The starting design was a 75-residue minibinder that laid its second and third helices across a mostly helical face of its target, a tautomerase cis-CaaD-like domain-containing protein from Helotiales. All structures and changes in binding described here were computed, not measured.

Target sequence: MPLLKFYTSPGQLTPAEKQDLATIFTAQYAKAMPAFFVDIVFHEVPEDSFFLGGKRTEGKFVRLTMEHIAINLAKEGERGEQMTKTFLGFVGEEFKNRFESRGWRWEFNIMDTDKKYWRLQGFEMPPLDSEAIKVWKTEQKASAWQ

Starting binder sequence: MTFEELLARLRDIAENAPPEDHHNLGYQAIRRYYDAGVIDEEARERFLPYNTMSKVKGPKEARRYLRIAIRELAR

The two are predicted to dock like this:
């Protein structure tokens, strides 16, 4: 289940821009998983608490941390690694298209989270190729499985 | 930079740019004119959701949704 944490200065992204990012990133993940798995949070960080290279960002830096369970496949084979590279390319293009012409800098990374330490509505995550995931995707909610 | 120039640019994108570029080009145009003070946040809120759909629904639908976005912006 991806958890995306954006860190920006206050007002750096408007509500409409945040919604656009949330919709497009969710749609990208939804090619491979139920859309309701995708959590996106925007943290607006006070300018006196947000630094790059020892200096305040001045509203010109965007940081994204992505906690992935599906990307754990990258550690399990060549196909997983290629999927990770493709997804990183997607994120890079979205950020370049949105931020480069504004003179903003950005940085992002993926963090792997073992699914056995993850709970959604109290349920453990079913295998991504399981019948349970197909049910969850159809119903857009978690439910009992085994 | 004027509102009429923005509409002309967006219409040119919808009719002449490759469909896979519609969202990005529309987004950048709206952002530039918003940053220049030509349009306000309310105008951007009318445009962006449909421009978002031009990417989400794929290239076969991109022109249709960008045209809707332009119509909503021009209201």
């Amino acid at each position: 289940m991806p958890l995306l944490k954006f860190y920006t200065s206050p007002g750096q992204l408007t509500p409409a821009e945040k919604q656009d990012l949330a919709t497009i990133f969710t749609a990208q993940y939804a090619k491979a998983m139920p859309a309701f798995f995708v959590d996106i949070v925007f943290h607006e960080v006070p300018e006196d608490s947000f630094f790059l290279g020892g200096k305040r960002t001045e509203g010109k830096f965007v940081r994204l941390t992505m906690e992935h369970i599906a990307i754990n496949l990258a550690k399990e084979g060549e196909r997983g690694e290629q999927m990770t590279k493709t997804f990183l390319g997607f994120v890079g293009e979205e950020f370049k298209n949105r931020f480069e012409s504004r003179g903003w800098r950005w940085e992002f990374n993926i963090m792997d989270t073992d699914k056995k330490y993850w709970r959604l509505q109290g349920f453990e995550m079913p295998p991504l190729d399981s019948e349970a995931i197909k049910v969850w995707k159809t119903e857009q909610k978690a439910s009992a499985w085994q | 930079m004027t509102f009429e120039e923005l509409l002309a640019r967006l219409r040119d994108i919808a009719e002449n740019a490759p469909p896979e570029d519609h969202h990005n080009l529309g987004y950048q145009a709206i952002r530039r004119y918003y940053d220049a003070g030509v349009i306000d946040e309310e105008a951007r809120e009318r445009f962006l959701p449909y421009n978002t759909m031009s990417k989400v629904k794929g290239p076969k639908e991109a022109r249709r949704y960008l045209r809707i976005a332009i119509r909503e912006l021009a209201r």

From the binder's second helix, His23 and Tyr27 met target Asp20, while Asn24, Gln28, Arg31 and Asp35 followed the target helix running from Asn97 to Arg102. The binder's third helix stretched from Glu41, at target Thr14, to Val56, at target Ala27.

The first trial changed binder asparagine 24 to phenylalanine, and predicted binding was reduced. The asparagine had rested against target Asn97, whereas the variant could not be placed reliably. A large, nonpolar ring may be a poor partner for that small amide.

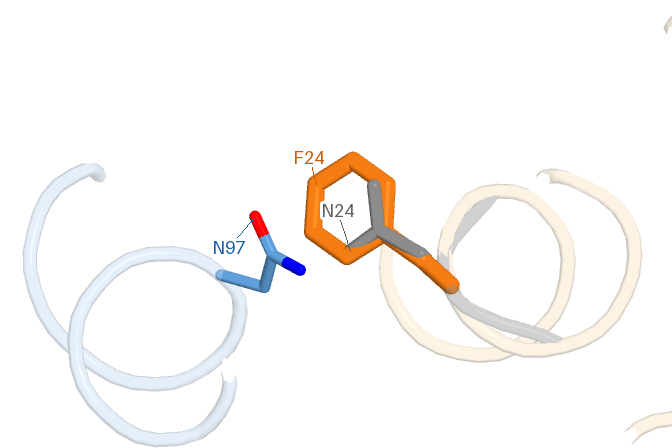
Asparagine 24 to phenylalanine, overlaid on the earlier pose, with the old side chain in gray, the new one in orange and target Asn97 in blue. Each close-up shows one of several predicted models, with close polar atoms joined by dashes; the description keeps to bonds found in a majority of the models.

Changing binder tyrosine 27 to leucine was disfavored by the calculation. The tyrosine had lain against target Asp20 and Arg98, spanning two helices, and no dependable binding position emerged without it. Leucine probably lacked the reach and flat surface to bridge them.

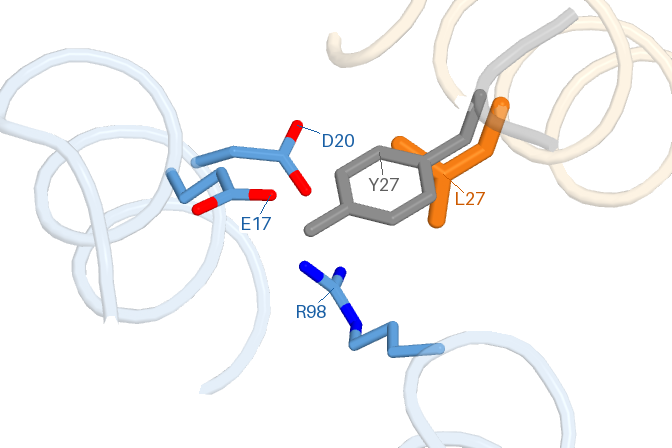
Tyrosine 27 to leucine, with target Glu17, Asp20 and Arg98.

Binder glutamate 41 to leucine underperformed in silico. Glutamate had touched target Thr14 and formed a hydrogen bond with it. A leucine side chain cannot make that bond, although the variant's placement was too uncertain to establish this as the cause.

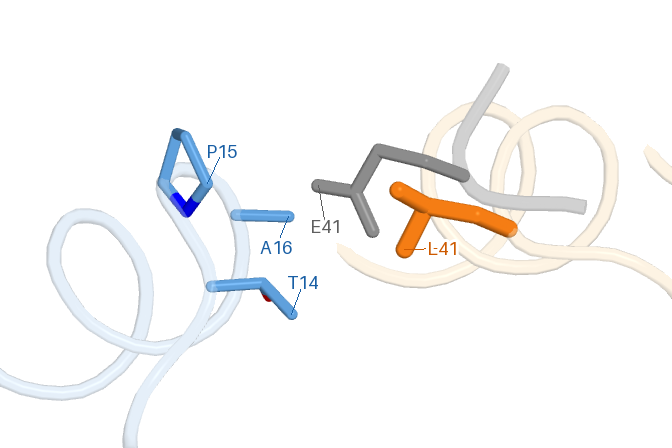
Glutamate 41 to leucine, beside target Thr14, Pro15 and Ala16.

At the same position, glutamate 41 to aspartate was expected to reduce affinity. Aspartate kept the charge on a shorter side chain, yet gave no trustworthy model of the complex. Negative charge alone was apparently not enough near target Thr14.

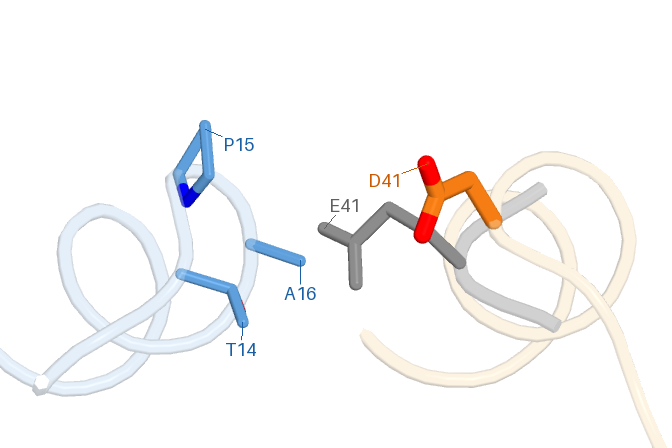
Glutamate 41 to aspartate, beside target Thr14, Pro15 and Ala16.

The next trial took binder threonine 52 to tryptophan, and predicted binding fell. Threonine had hydrogen-bonded to target Asp20 while nestling against Thr23 and Ile24. With tryptophan the binder found no convincing position, suggesting too little room for a double ring.

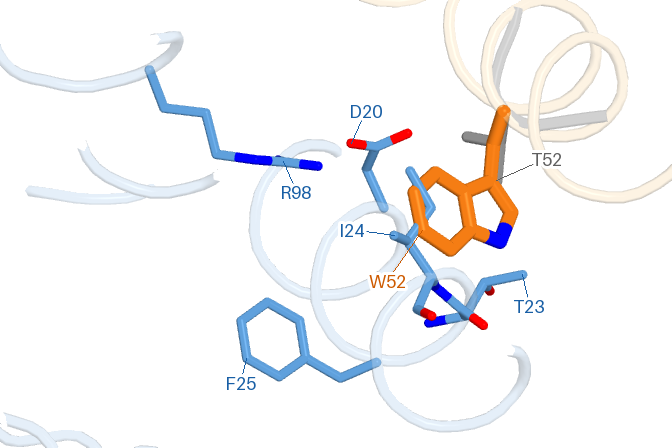
Threonine 52 to tryptophan, overlaid on the earlier pose, with target Asp20, Thr23 and Ile24.

Binder aspartate 35 to glutamate left predicted binding about the same. Either acid formed a salt bridge with target Arg102, whose flexible side chain could presumably accommodate the extra length. The starting design remained the running best.

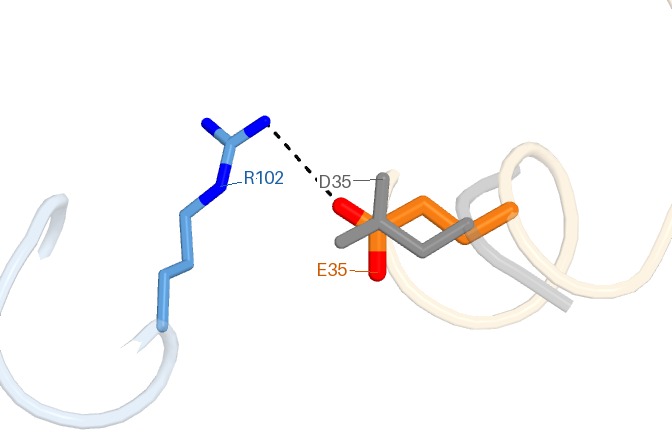
Aspartate 35 to glutamate, opposite target Arg102.

Binder threonine 52 to tyrosine was disfavored by the calculation. Tyrosine retained a hydroxyl, but carried it far from where threonine's had met target Asp20, and the binding arrangement became uncertain. As with tryptophan, bulk was a plausible problem.

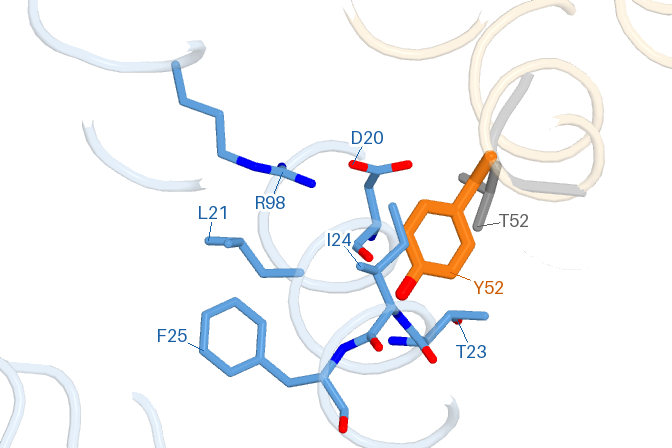
Threonine 52 to tyrosine, overlaid on the earlier pose, near target Asp20, Thr23, Ile24 and Arg98.

With binder arginine 31 changed to lysine, the design underperformed in silico. Arginine had hydrogen-bonded to target Ser101 and leaned on Arg102 despite their shared positive charge. The lysine variant had no reliable fit, and may have kept the repulsion while losing the compensating contacts.

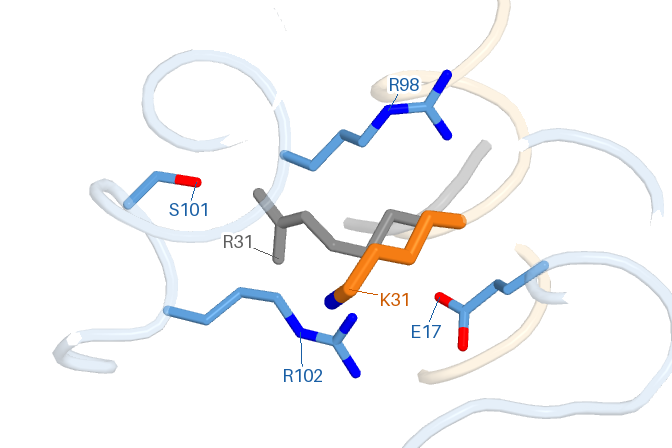
Arginine 31 to lysine, among target Glu17, Arg98, Ser101 and Arg102.

Binder aspartate 35 to tryptophan reduced predicted binding. The substitution removed the acid that had paired with target Arg102 and left the binder's position in doubt. Since glutamate had been tolerated, this site seemed to prefer a negative charge to a large ring.

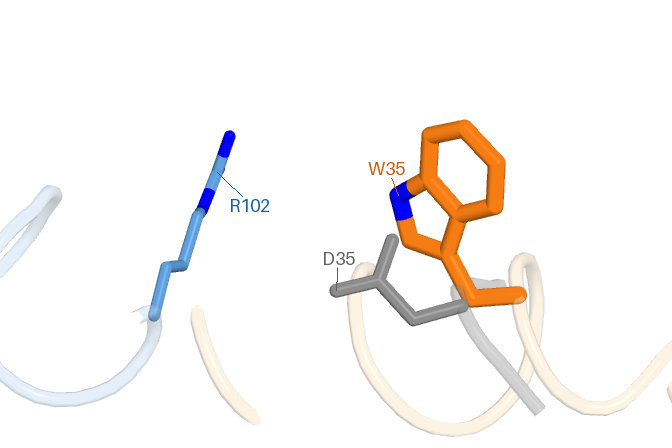
Aspartate 35 to tryptophan, opposite target Arg102.

Changing binder histidine 23 to tyrosine was expected to reduce affinity. Histidine had combined a hydrogen bond to target Asp20 with packing against Ile24. The longer tyrosine perhaps could not do both, though its model was too uncertain to tell.

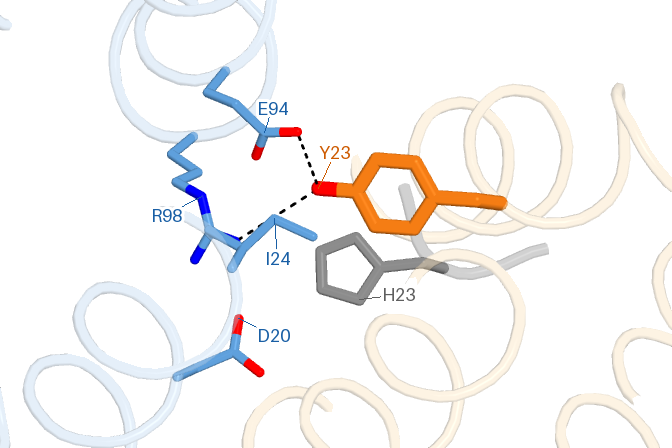
Histidine 23 to tyrosine, with target Asp20, Ile24, Glu94 and Arg98.

Binder arginine 31 to glutamate was disfavored by the calculation. In principle, reversing the charge could have turned repulsion from target Arg102 into attraction, but no well-defined complex resulted. The nearby target Glu17 may have made an acid unwelcome.

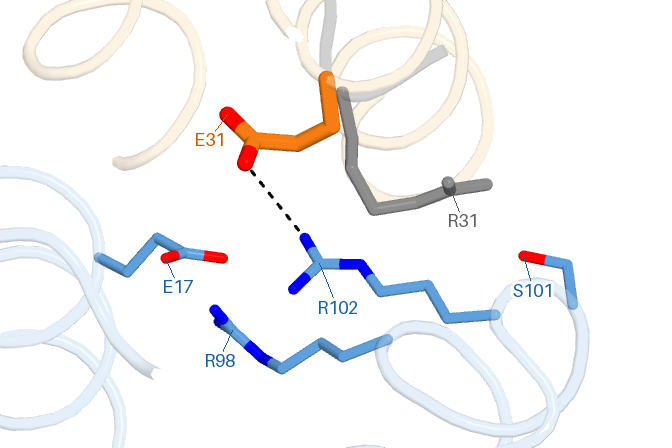
Arginine 31 to glutamate, among target Glu17, Arg98, Ser101 and Arg102.

Binder leucine 48 to tyrosine made little difference to predicted binding. Leucine had touched target Ala16, and tyrosine reached Glu17 as well, but binder Tyr27 lost its contact with target Asp20. The gain and loss may have cancelled, and the substitution was not kept.

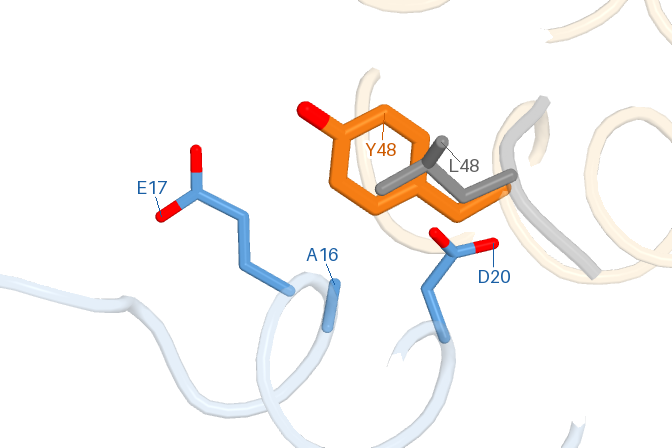
Leucine 48 to tyrosine, with target Ala16, Glu17 and Asp20.

Binder leucine 48 to methionine outperformed the starting design in silico by a wide margin. Methionine held on to target Ala16 and extended to Asp20, while binder Val56 gained a contact with target Ile24. A flexible, unbranched side chain probably followed this surface better than forked leucine or a rigid tyrosine ring, letting the helix settle. This variant became the running best.

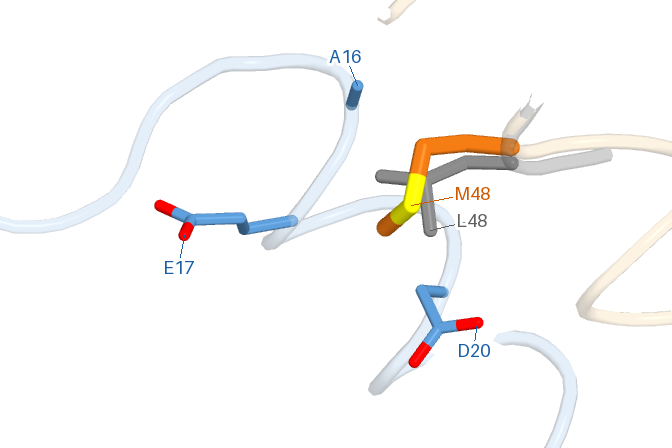
Leucine 48 to methionine, with target Ala16, Glu17 and Asp20.

On that background, binder arginine 44 to leucine greatly improved predicted binding. Arginine's salt bridge with target Glu17 gave way to leucine packing against target Thr14. Elsewhere, binder Tyr34 also reached Thr14, and binder Arg31 came against Glu17. Binder Tyr27 gained a hydrogen bond to target Arg102 while losing contact with Asp20.

An exposed salt bridge often contributes little, because water competes for both charges. Here a compact nonpolar side chain may have been worth more, fitting against the threonine and freeing Glu17 for another partner. Leu44 joined Met48 in the running best.

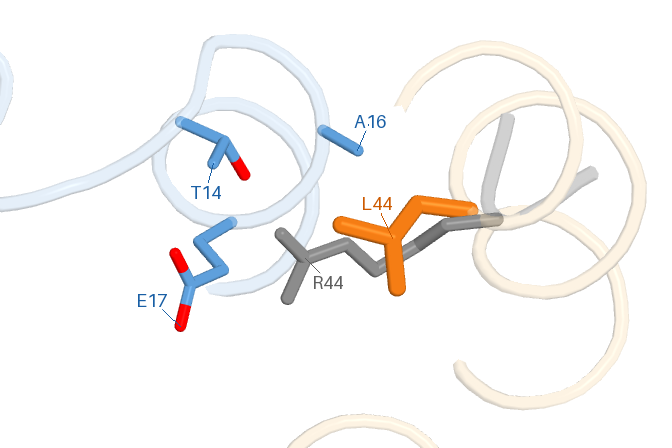
Arginine 44 to leucine, near target Thr14, Ala16 and Glu17.

Next, binder arginine 31 to threonine was expected to enhance affinity. By now the arginine had a salt bridge with target Glu17, but it still sat close to the positive Arg102. Threonine gave up the bridge and kept the packing against Arg102. Binder Asp35 recovered its salt bridge with that arginine, binder Glu41 touched target Thr14 again, and binder Tyr27 traded its hydrogen bond to Arg102 for renewed contact with target Asp20.

Between oppositely charged target residues, a small neutral side chain may avoid the repulsion that arginine, lysine or glutamate would meet, although the latter two were tested on a different background. Thr31 was carried forward.

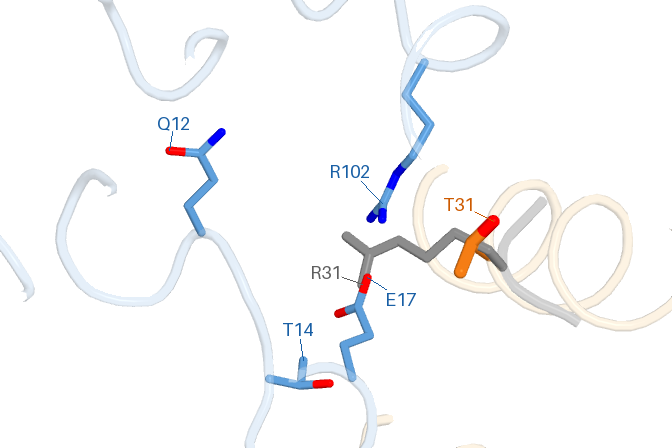
Arginine 31 to threonine, with target Gln12, Thr14, Glu17 and Arg102.

Binder methionine 53 to tyrosine sharply reduced predicted binding. Methionine had only grazed target Thr23, and tyrosine made no lasting contact with the target. The binder shifted, and its Leu44 lost a contact with target Glu17 that was present in the running best. So slight an original contact hardly explained the result, but the ring may have disturbed how the helices sat.

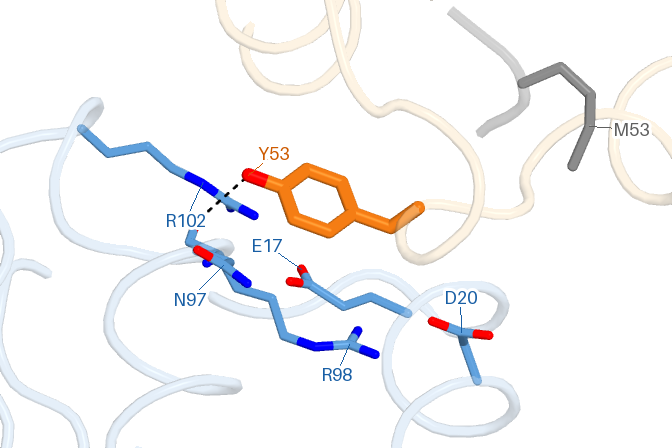
Methionine 53 to tyrosine, with the old binder overlaid on the new pose and target Glu17, Asp20, Asn97, Arg98 and Arg102 shown.

Changing binder glutamate 41 to glycine left predicted binding essentially unchanged. The position's contact with target Thr14 disappeared, as did that of binder Leu44 with target Glu17. Glutamate therefore seemed dispensable on this background, so the earlier leucine and aspartate results may have reflected their own poor fit or the different surroundings. The running best kept Glu41.

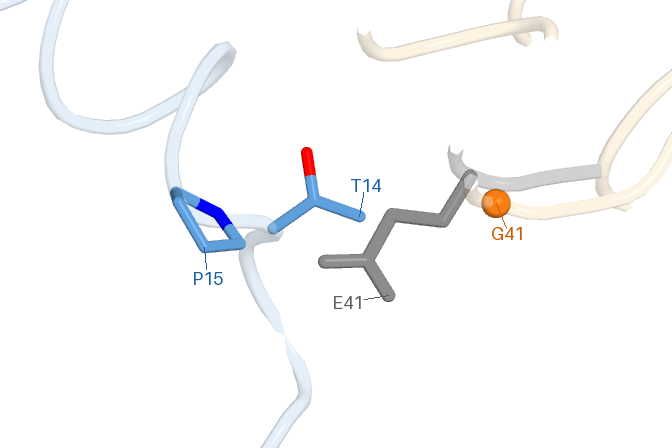
Glutamate 41 to glycine, beside target Thr14 and Pro15.

Binder glutamine 28 to isoleucine roughly matched the running best in silico. Glutamine had hydrogen-bonded to the backbone of target Asn97, whereas isoleucine merely brushed Asn97 and Ser101. That bond apparently added little net benefit, and the substitution was not adopted.

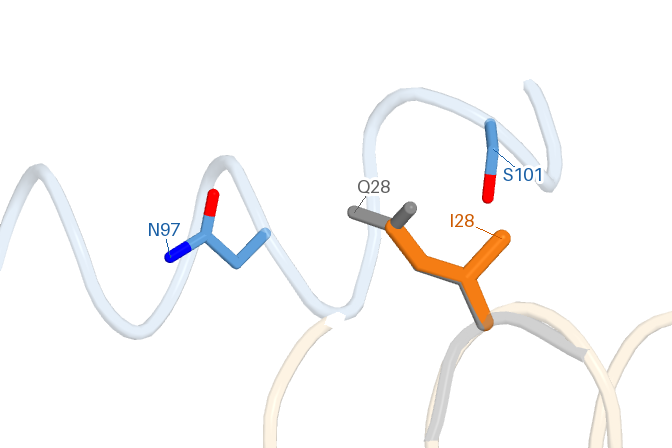
Glutamine 28 to isoleucine, near target Asn97 and Ser101.

Binder aspartate 35 to glutamate, tried on the current running best, was neither favored nor disfavored by the calculation. The salt bridge with target Arg102 persisted, while binder Thr31, Glu41 and Leu44 lost contact with target Arg102, Thr14 and Glu17, respectively. Those losses had no evident cost, and Asp35 stayed.

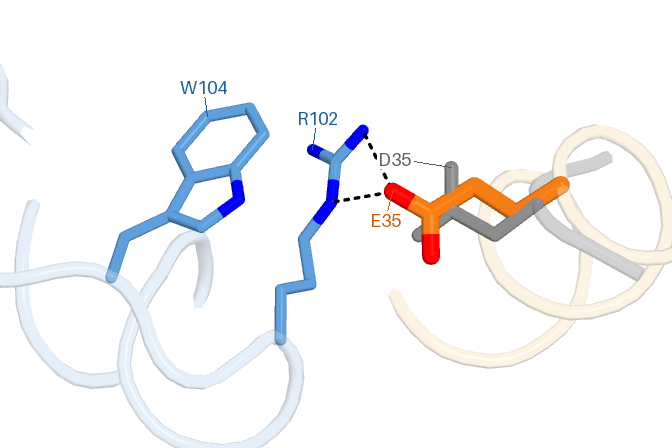
Aspartate 35 to glutamate, with target Arg102 and Trp104.

The best design overall combined leucine 48 to methionine, arginine 44 to leucine and arginine 31 to threonine. It far outperformed the starting design in silico, and its interface was predicted with confidence.

Final binder sequence: MTFEELLARLRDIAENAPPEDHHNLGYQAITRYYDAGVIDEEALERFMPYNTMSKVKGPKEARRYLRIAIRELAR

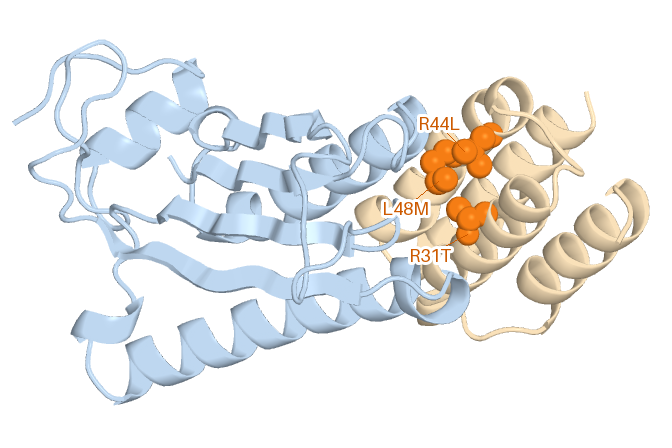
The final complex, with the target in pale blue, the binder in pale orange and the side chains that differ from the start as orange spheres.

Against this target, the predictions favored a binder that surrounded target Asp20, with hydrogen bonds from His23 and the small Thr52, and packing from the aromatic Tyr27 and the flexible Met48. Toward target Thr14 and Glu17, they preferred nonpolar leucine to arginine at binder position 44, with binder Tyr34 also covering Thr14. Opposite target Arg102, they favored a small neutral residue at position 31 and either acid at 35. Binder Asn24 against target Asn97, Lys55 paired with target Glu94, and Val56 on target Ala27 extended the interface, though the last two were never varied.

The calculations argued against larger aromatic replacements at binder positions 23, 24, 35, 52 and especially 53, and against leucine at 27 or a charge at 31. Isoleucine at 28 and glycine at 41 were tolerated, but leucine and aspartate at 41 were disfavored in the starting design. Overall, the predictions favored side chains that followed the target's surface without crowding it or placing like charges together.